A minibinder against an AMP-dependent synthetase and ligase

The binder covers a mixed surface on an AMP-dependent synthetase and ligase from Enterobacteriaceae. It takes in a cluster of basic side chains, a strand and loop bearing proline and acidic residues, and a helix near the C-terminus where nonpolar and charged residues lie side by side.

Target sequence: MESLPGRKKDIIVRGGENISSREVEDILLQHPKIHDACVVAMPDERLGERSCAYVVLKAPHHSLSLEEVVAFFSRKRVAKYKYPEHIVVIEKLPRTASGKIQKFLLRKDIMRRLTQDVCE

The starting design is an 83-residue minibinder that meets this surface mainly with its second and third helices.

Starting sequence: ESLPEAIRRLERIMEELRQVAAGVRDPRFARAYRLLAFMANRVIRDAKEDGELDVEEYKNDLQFVYDYMAEVLKKAREALAAQ

Modelled complex:
Amino acid sequence: MESLPGRKKDIIVRGGENISSREVEDILLQHPKIHDACVVAMPDERLGERSCAYVVLKAPHHSLSLEEVVAFFSRKRVAKYKYPEHIVVIEKLPRTASGKIQKFLLRKDIMRRLTQDVCE
Amino acid sequence: ESLPEAIRRLERIMEELRQVAAGVRDPRFARAYRLLAFMANRVIRDAKEDGELDVEEYKNDLQFVYDYMAEVLKKAREALAAQ
Repeated sequence: MESLPGRKKDIIVRGGENISSREVEDILLQHPKIHDACVVAMPDERLGERSCAYVVLKAPHHSLSLEEVVAFFSRKRVAKYKYPEHIVVIEKLPRTASGKIQKFLLRKDIMRRLTQDVCE
Repeated sequence: ESLPEAIRRLERIMEELRQVAAGVRDPRFARAYRLLAFMANRVIRDAKEDGELDVEEYKNDLQFVYDYMAEVLKKAREALAAQ
């Protein structure tokens, strides 16, 4: 296993490059608008996977664009392949009673978004 | 159900969806298959490599993908029958 933190399921493989979802989450949490963040793999026909960031904002009714996130990562001098390629703003992350993030629910949401044109 | 059994069940529905989706004229079904298959193969690989670390979590992940493939398969069969 590469030296990236977390379990193998927390690794996003984008065009042969390994991305630690934990590393990306930690960077996102430094953004002044972001209260909470979870990064999951989004299936992609060309690259295999892309990173998709689910974010909870500190202020209701604020927005955060992908362009703002890209600019933030650029200022942090993060390698470009690690940049989130999709941002989903949600009101709260799905958690168990013990506080564990239920990443499978976010993966379900991704699949719904990607395939809604055949399942509508 | 064991982790290997869950994997085999997912592999079977994935192959069935591949075949049915290939027969549907609407190209959105073949695209849905390719995306779901990528996700399924990633979960299967992770379950084979790490599954003993958290059997129940991986079984839940495998079950989720299975259920979604089953939904798409149902839609694909309806589309095939209508054409």

Every structure and every effect on binding described here comes from computation, and none is measured. Each mutant is made from the best design so far and compared with it.

1. The binder's third helix takes two mutations, E to A at position 57 and Y to V at position 68, and predicted binding is about unchanged. Alanine gives up salt bridges to target R7, K9 and K100. Tyrosine lies against target M111 and R112, whereas valine only grazes T115, and binder F64 and V65 replace L36 against target M111. The mutations may each matter little or may offset one another. Neither is kept.

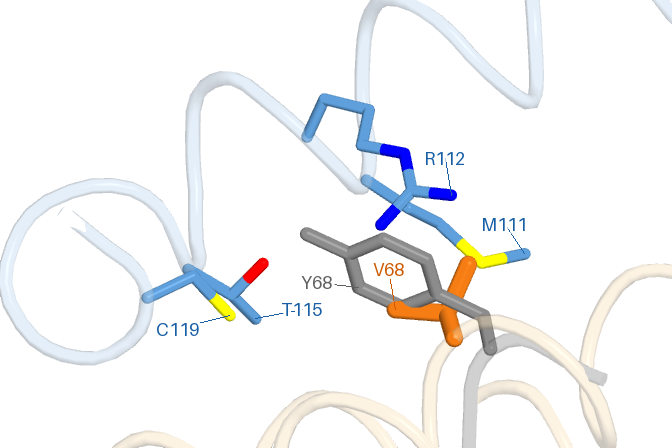
Y to V at position 68 near target M111, R112, T115 and C119, with the old side chain gray, the new one orange and target residues blue. Throughout, dashed lines are the polar contacts of just the one model drawn; only those that persist from model to model count as bonds in the text.

2. With D to E at position 50 and F to V at position 64, computed binding goes up sharply. The longer acid, on the second helix, keeps its contact with target K8 and adds a hydrogen bond to that residue's backbone. On the third helix, phenylalanine touches target R107 and K108, while valine fits among F104, K108 and M111. Binder N60 and V65 also reach target F104 and M111, respectively, suggesting a closer fit, although neither mutation can be credited alone. Both are carried forward.

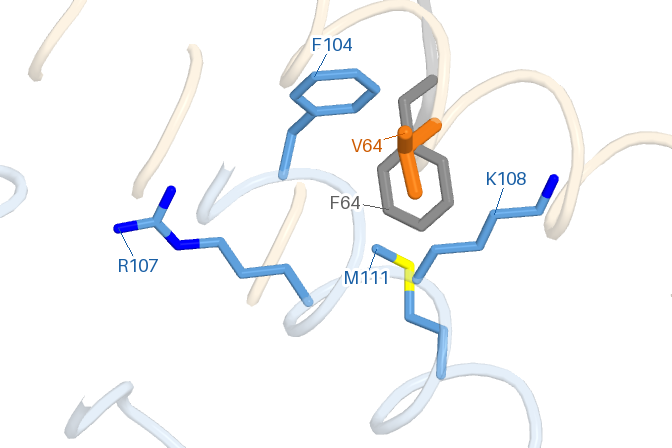
F to V at position 64, with target F104, R107, K108 and M111.

3. E to Q at position 57 is strongly disfavored by the calculation. Glutamine still rests against target K9 but cannot form the salt bridges to R7, K9 and K100. Binder D54 also loses its bridge to target K100, and binder Y58 and D61 lose their hold on target K9. Since the amide is nearly the size of the acid, the missing charge is the likely cause. Glutamate stays.

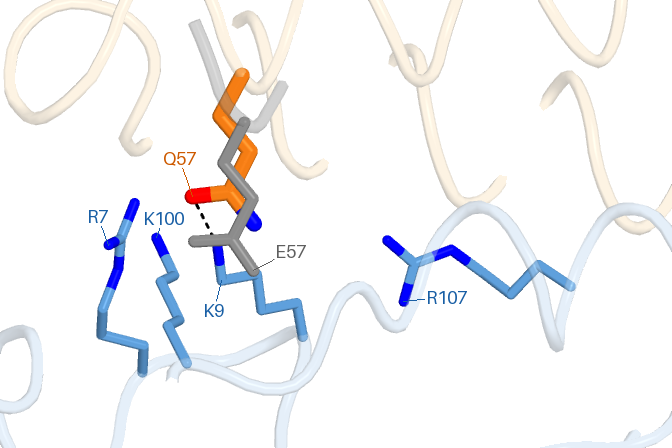
E to Q at position 57, with target R7, K9, K100 and R107.

4. K to F at position 75 makes predicted binding much weaker. Either side chain touches target C119 from late in the third helix. The losses appear on the binder's second helix, where R28 and F29 part from target D117 and V118, although binder R31 picks up a contact with the latter. The ring may disturb the seating of this end of the interface, and it is not kept.

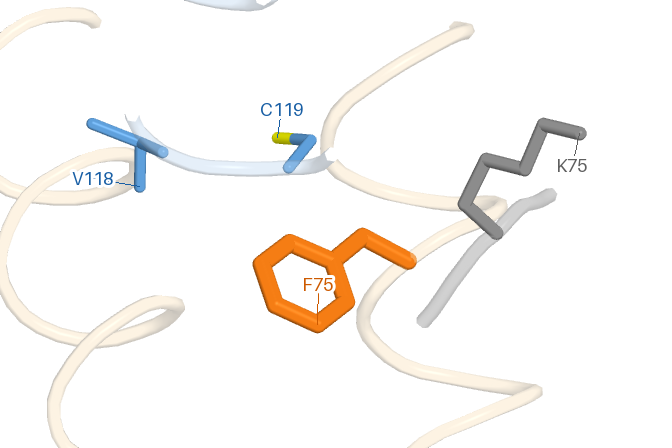
K to F at position 75, beside target V118 and C119.

5. This mutant combines R to M at position 42 with D to W at position 54, and the predicted effect is strongly negative. Arginine, on the second helix, donates hydrogen bonds to the backbone of target K8 and I11 and pairs with target E49. Methionine can do neither and merely brushes that glutamate. In the binder's loop, tryptophan trades a salt bridge with target K100 for a glancing contact. Either loss could account for the outcome, and both mutations are dropped.

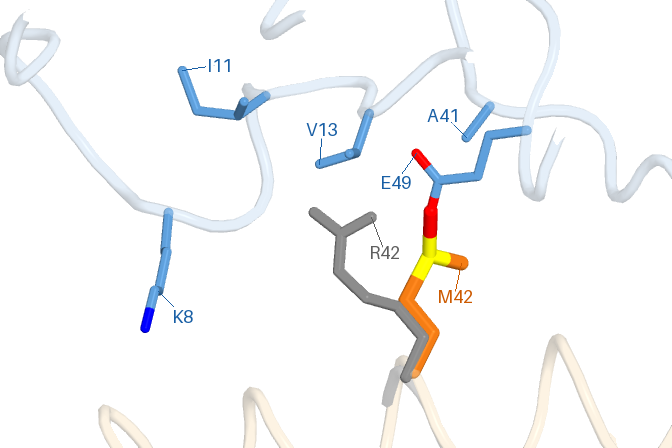
R to M at position 42, with target K8, I11, V13, A41 and E49.

6. Computed binding goes down with K to E at position 75. Glutamate keeps the contact with target C119, while binder V64 loses touch with target M111. The contacts explain little here, but a plausible cost is a negative charge near the target's acidic end, which carries D117 and E120. Lysine is retained.

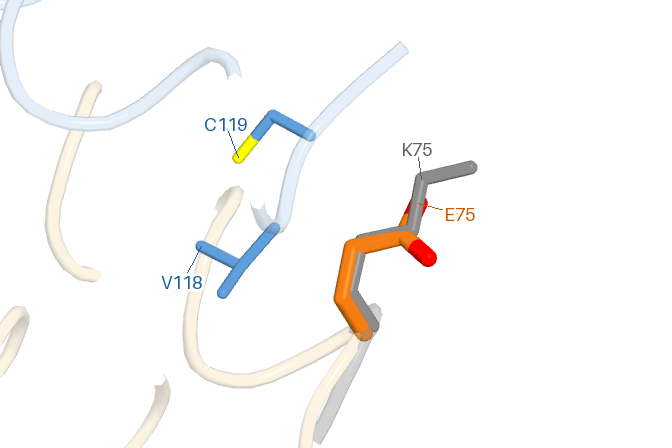
K to E at position 75, beside target V118 and C119.

7. R to Y at position 28, together with R to K at position 34, is computed to be highly unfavorable. Tyrosine forms a hydrogen bond to target D117 but lacks arginine's packing there. Lysine, though still positive, does not sustain the salt bridge to target E45, perhaps because its reach is shorter. Along the same helix, binder F29, L35 and L36 lose contacts with target V118, E45 and M111, respectively. The cost cannot be divided between the mutations, and neither is kept.

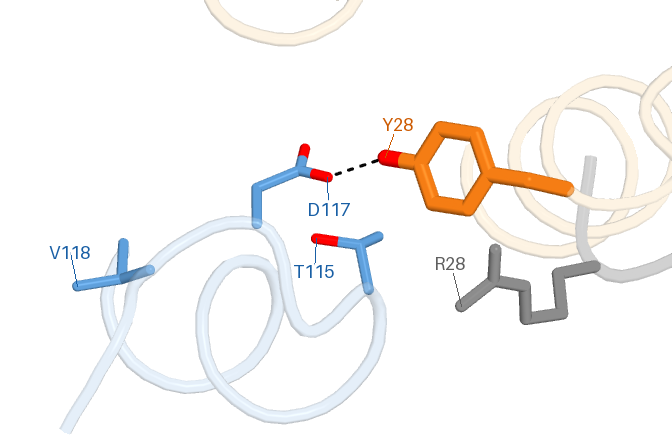
R to Y at position 28, with target T115, D117 and V118.

8. Predicted binding is weaker after D to E at position 61. From the third helix, aspartate bridges target K9 and R107. Glutamate keeps only the R107 bridge and leans on target F104. Binder E57 and Y58 stop packing against target K9, and binder E50 loses its hydrogen bond to target K8. The extra methylene appears to shift the charge away from one of its two partners. Aspartate stays.

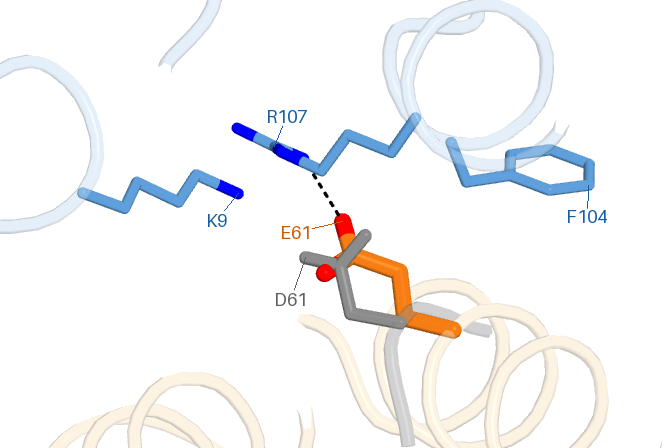
D to E at position 61, with target K9, F104 and R107.

9. E to V at position 57 sends computed binding steeply down. Valine hardly reaches target K9 and forms none of the bridges to R7, K9 and K100. Binder D54 and N60 also let go of target K100 and F104, respectively. As with glutamine, the basic cluster seems to miss its acid, which suggests that something masks the cost of alanine in mutant 1. The mutation is discarded.

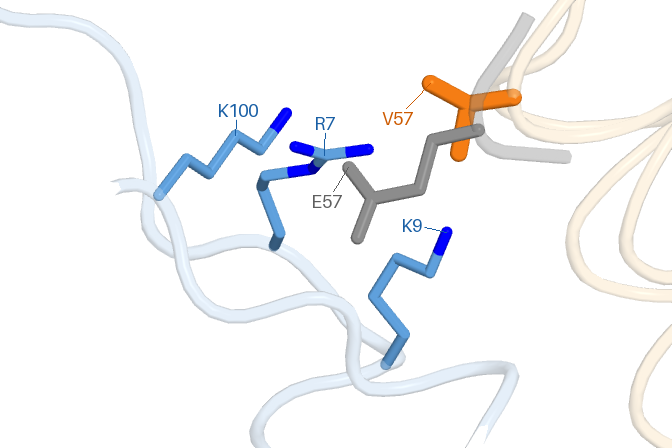
E to V at position 57, with target R7, K9 and K100.

10. For D to F at position 61, the predicted effect is large and negative. The bridges to target K9 and R107 vanish, and the ring finds no lasting partner. Binder E50 again loses its hydrogen bond to target K8, and binder E57 and Y58 their packing against target K9. A bulky nonpolar group seems poorly suited to a place between two positive charges, and it is not kept.

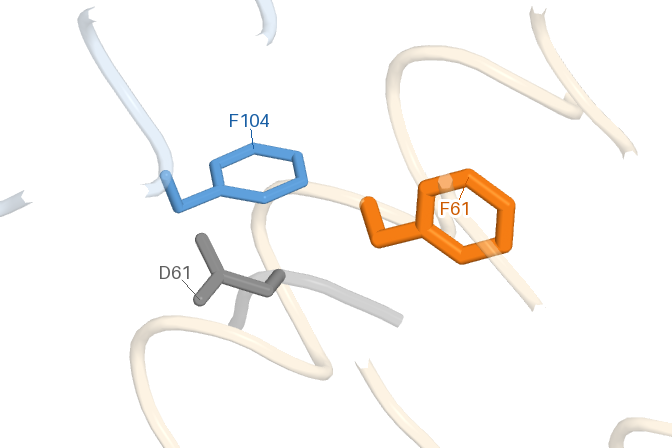
D to F at position 61 near target F104, with the old binder laid onto the new pose.

11. K to G at position 75 is heavily disfavored by the calculation. The contact with target C119 disappears, leaving a faint touch on V118. Glycine also tends to destabilize helices, which may add to the cost. Since phenylalanine and glutamate both reach target C119 and still fall short, lysine probably contributes charge as well as packing. It remains in place.

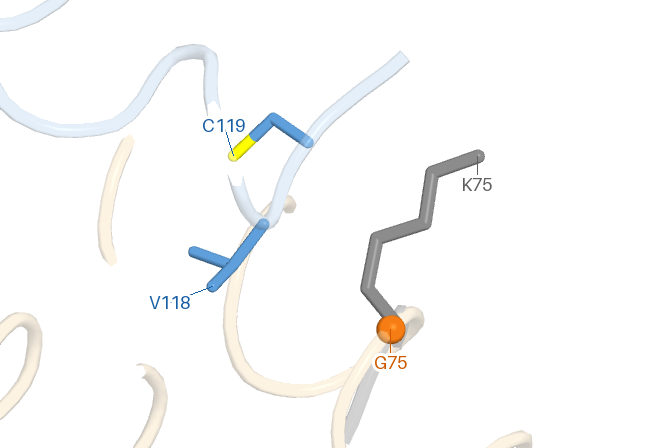
K to G at position 75, beside target V118 and C119.

12. Y to V at position 68, now on its own, makes predicted binding stronger. Tyrosine spreads over target K108, M111 and R112, whereas valine touches only M111. Binder D67 and E71 now form salt bridges with target K108 and R112, respectively, suggesting that the ring had obstructed them. Binder A32 also meets target T115, while binder E71 leaves target C119. Such a gain could have offset the lost acid in mutant 1, though the background differs. This mutant becomes the best design so far.

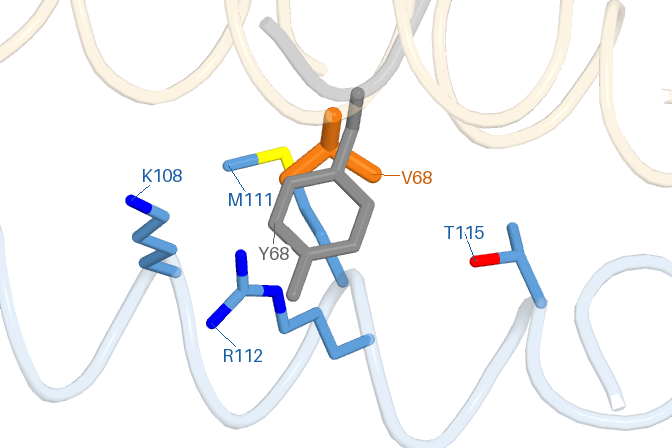
Y to V at position 68, with target K108, M111, R112 and T115.

13. F to I at position 38 is computed to be favorable. From the second helix, phenylalanine lies on target G48 and E49, while isoleucine covers G48 and P43. Exchanging an acidic neighbor for proline's nonpolar ring plausibly suits a hydrophobic side chain. The gain comes even though binder D54 loses its bridge to target K100 and binder V72 its contact with target T115. Isoleucine is carried forward.

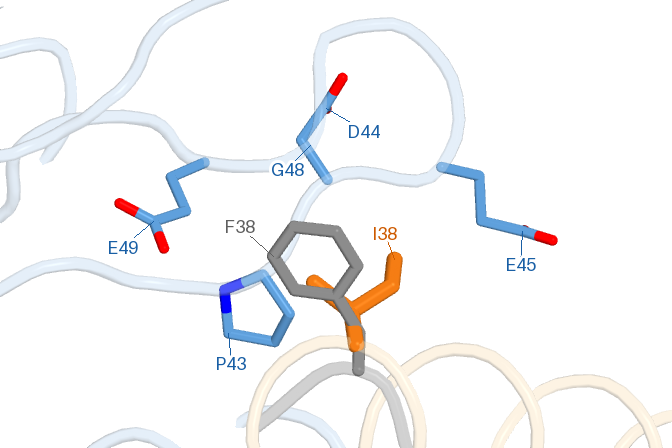
F to I at position 38, with target P43, D44, E45, G48 and E49.

14. V to A at position 64 leaves computed binding about level. Valine touches target F104 and K108, and alanine reaches only K108, while binder D54 regains its bridge to target K100. Either the lost packing is worth little or the restored bridge makes up for it. The best design so far keeps valine.

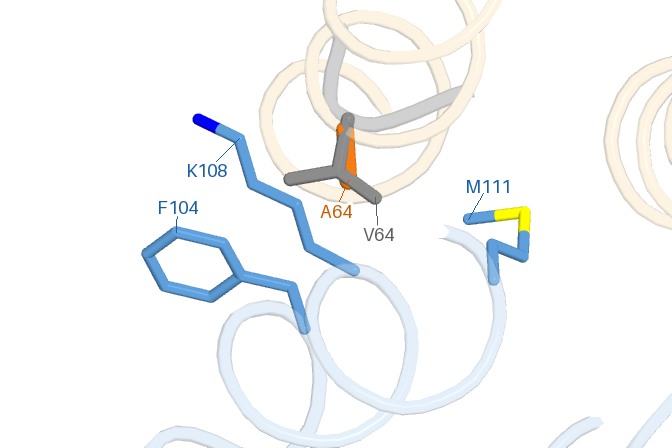
V to A at position 64, with target F104, K108 and M111.

15. The predicted effect of V to M at position 68 is negative. Both side chains touch target M111 and R112 in this background, so the difference probably lies with their neighbors. Binder D67 loses its packing and salt bridge with target K108, and binder A32 leaves target T115. New contacts from binder D54, V64 and V72 apparently do not compensate. Like tyrosine, methionine may take up too much room, and valine stays.

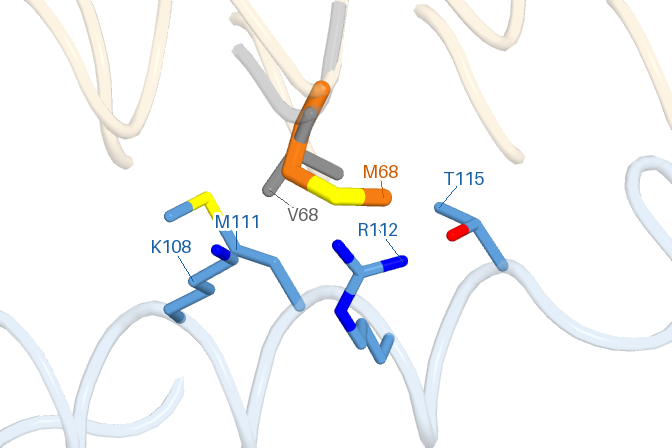
V to M at position 68, with target K108, M111, R112 and T115.

16. D to E at position 61, repeated on the present background, is computed to be roughly neutral. Glutamate again keeps the bridge to target R107 and loses the one to K9, now lying against both F104 and R107. Binder Y58 and D67 lose some packing, but binder E50 gains a bridge to target R7 and binder K75 reaches target V118. These gains may explain the milder outcome than in mutant 8. Aspartate is retained.

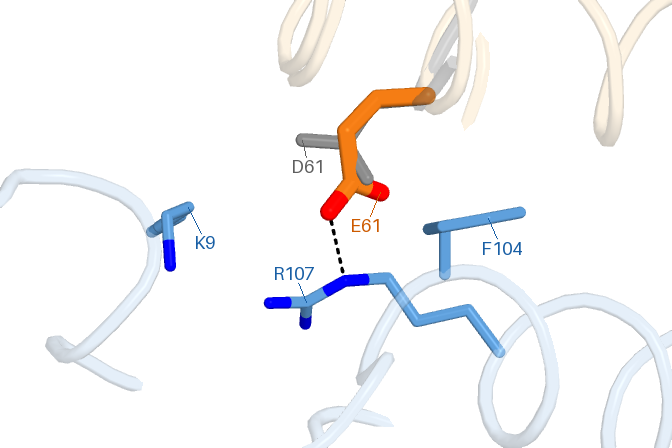
D to E at position 61, with target K9, F104 and R107.

17. F to H at position 29 has no clear effect on predicted binding. Histidine rests on target V118 as phenylalanine does, and binder K75 gains a contact with the same residue. This spot on the second helix seems to accept either ring despite the difference in polarity. The mutation is not carried forward.

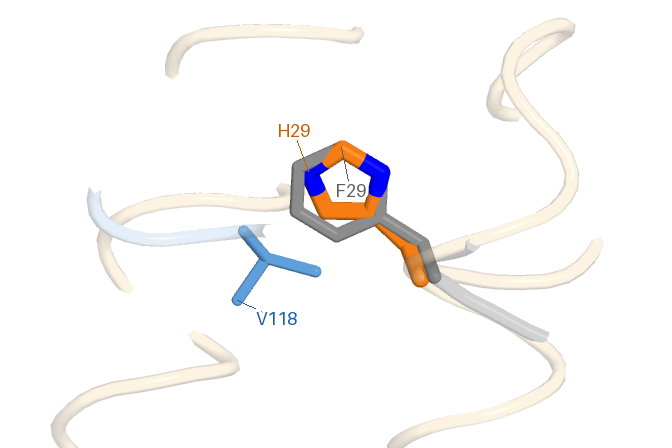
F to H at position 29, beside target V118.

The best design overall is mutant 13, whose predicted binding is much stronger than that of the start and whose interface is modelled with confidence. It carries F to I at position 38, D to E at position 50, F to V at position 64 and Y to V at position 68.

Final sequence: ESLPEAIRRLERIMEELRQVAAGVRDPRFARAYRLLAIMANRVIRDAKEEGELDVEEYKNDLQVVYDVMAEVLKKAREALAAQ

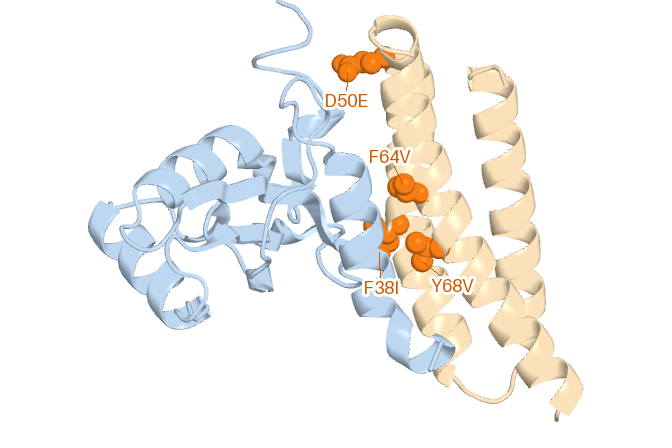
The whole final complex, with the target pale blue, the binder pale orange and the side chains that differ from the start as orange spheres.

The predictions favor a binder that meets the target's basic cluster with well-placed acids. Glutamate at binder position 57 serves target R7, K9 and K100, and aspartate at 61 spans target K9 and R107. Each single mutation that removes one of these charges is very costly, and the longer acid at 61 is at best neutral. At position 75, lysine is preferred to an aromatic ring, an acid or glycine, and in the final model it pairs with target E120.

Against the target helix bearing F104, K108, M111 and R112, the calculation favors compact nonpolar side chains. Valine at binder position 68 does better than tyrosine or methionine, apparently leaving room for binder D67 and E71 to form salt bridges. Valine and alanine serve about equally at 64, although the gain on replacing phenylalanine there is seen only together with glutamate at 50.

On the binder's second helix, the predictions prefer isoleucine to phenylalanine at 38, against target P43 and G48, and accept either phenylalanine or histidine at 29. They also support keeping the arginines at 28, 34 and 42, which engage the target's acids and backbone, though that evidence comes only from paired mutations. Across the site, the changes to avoid are those that strip a charged partner from the target or add bulk that keeps neighboring residues from reaching it.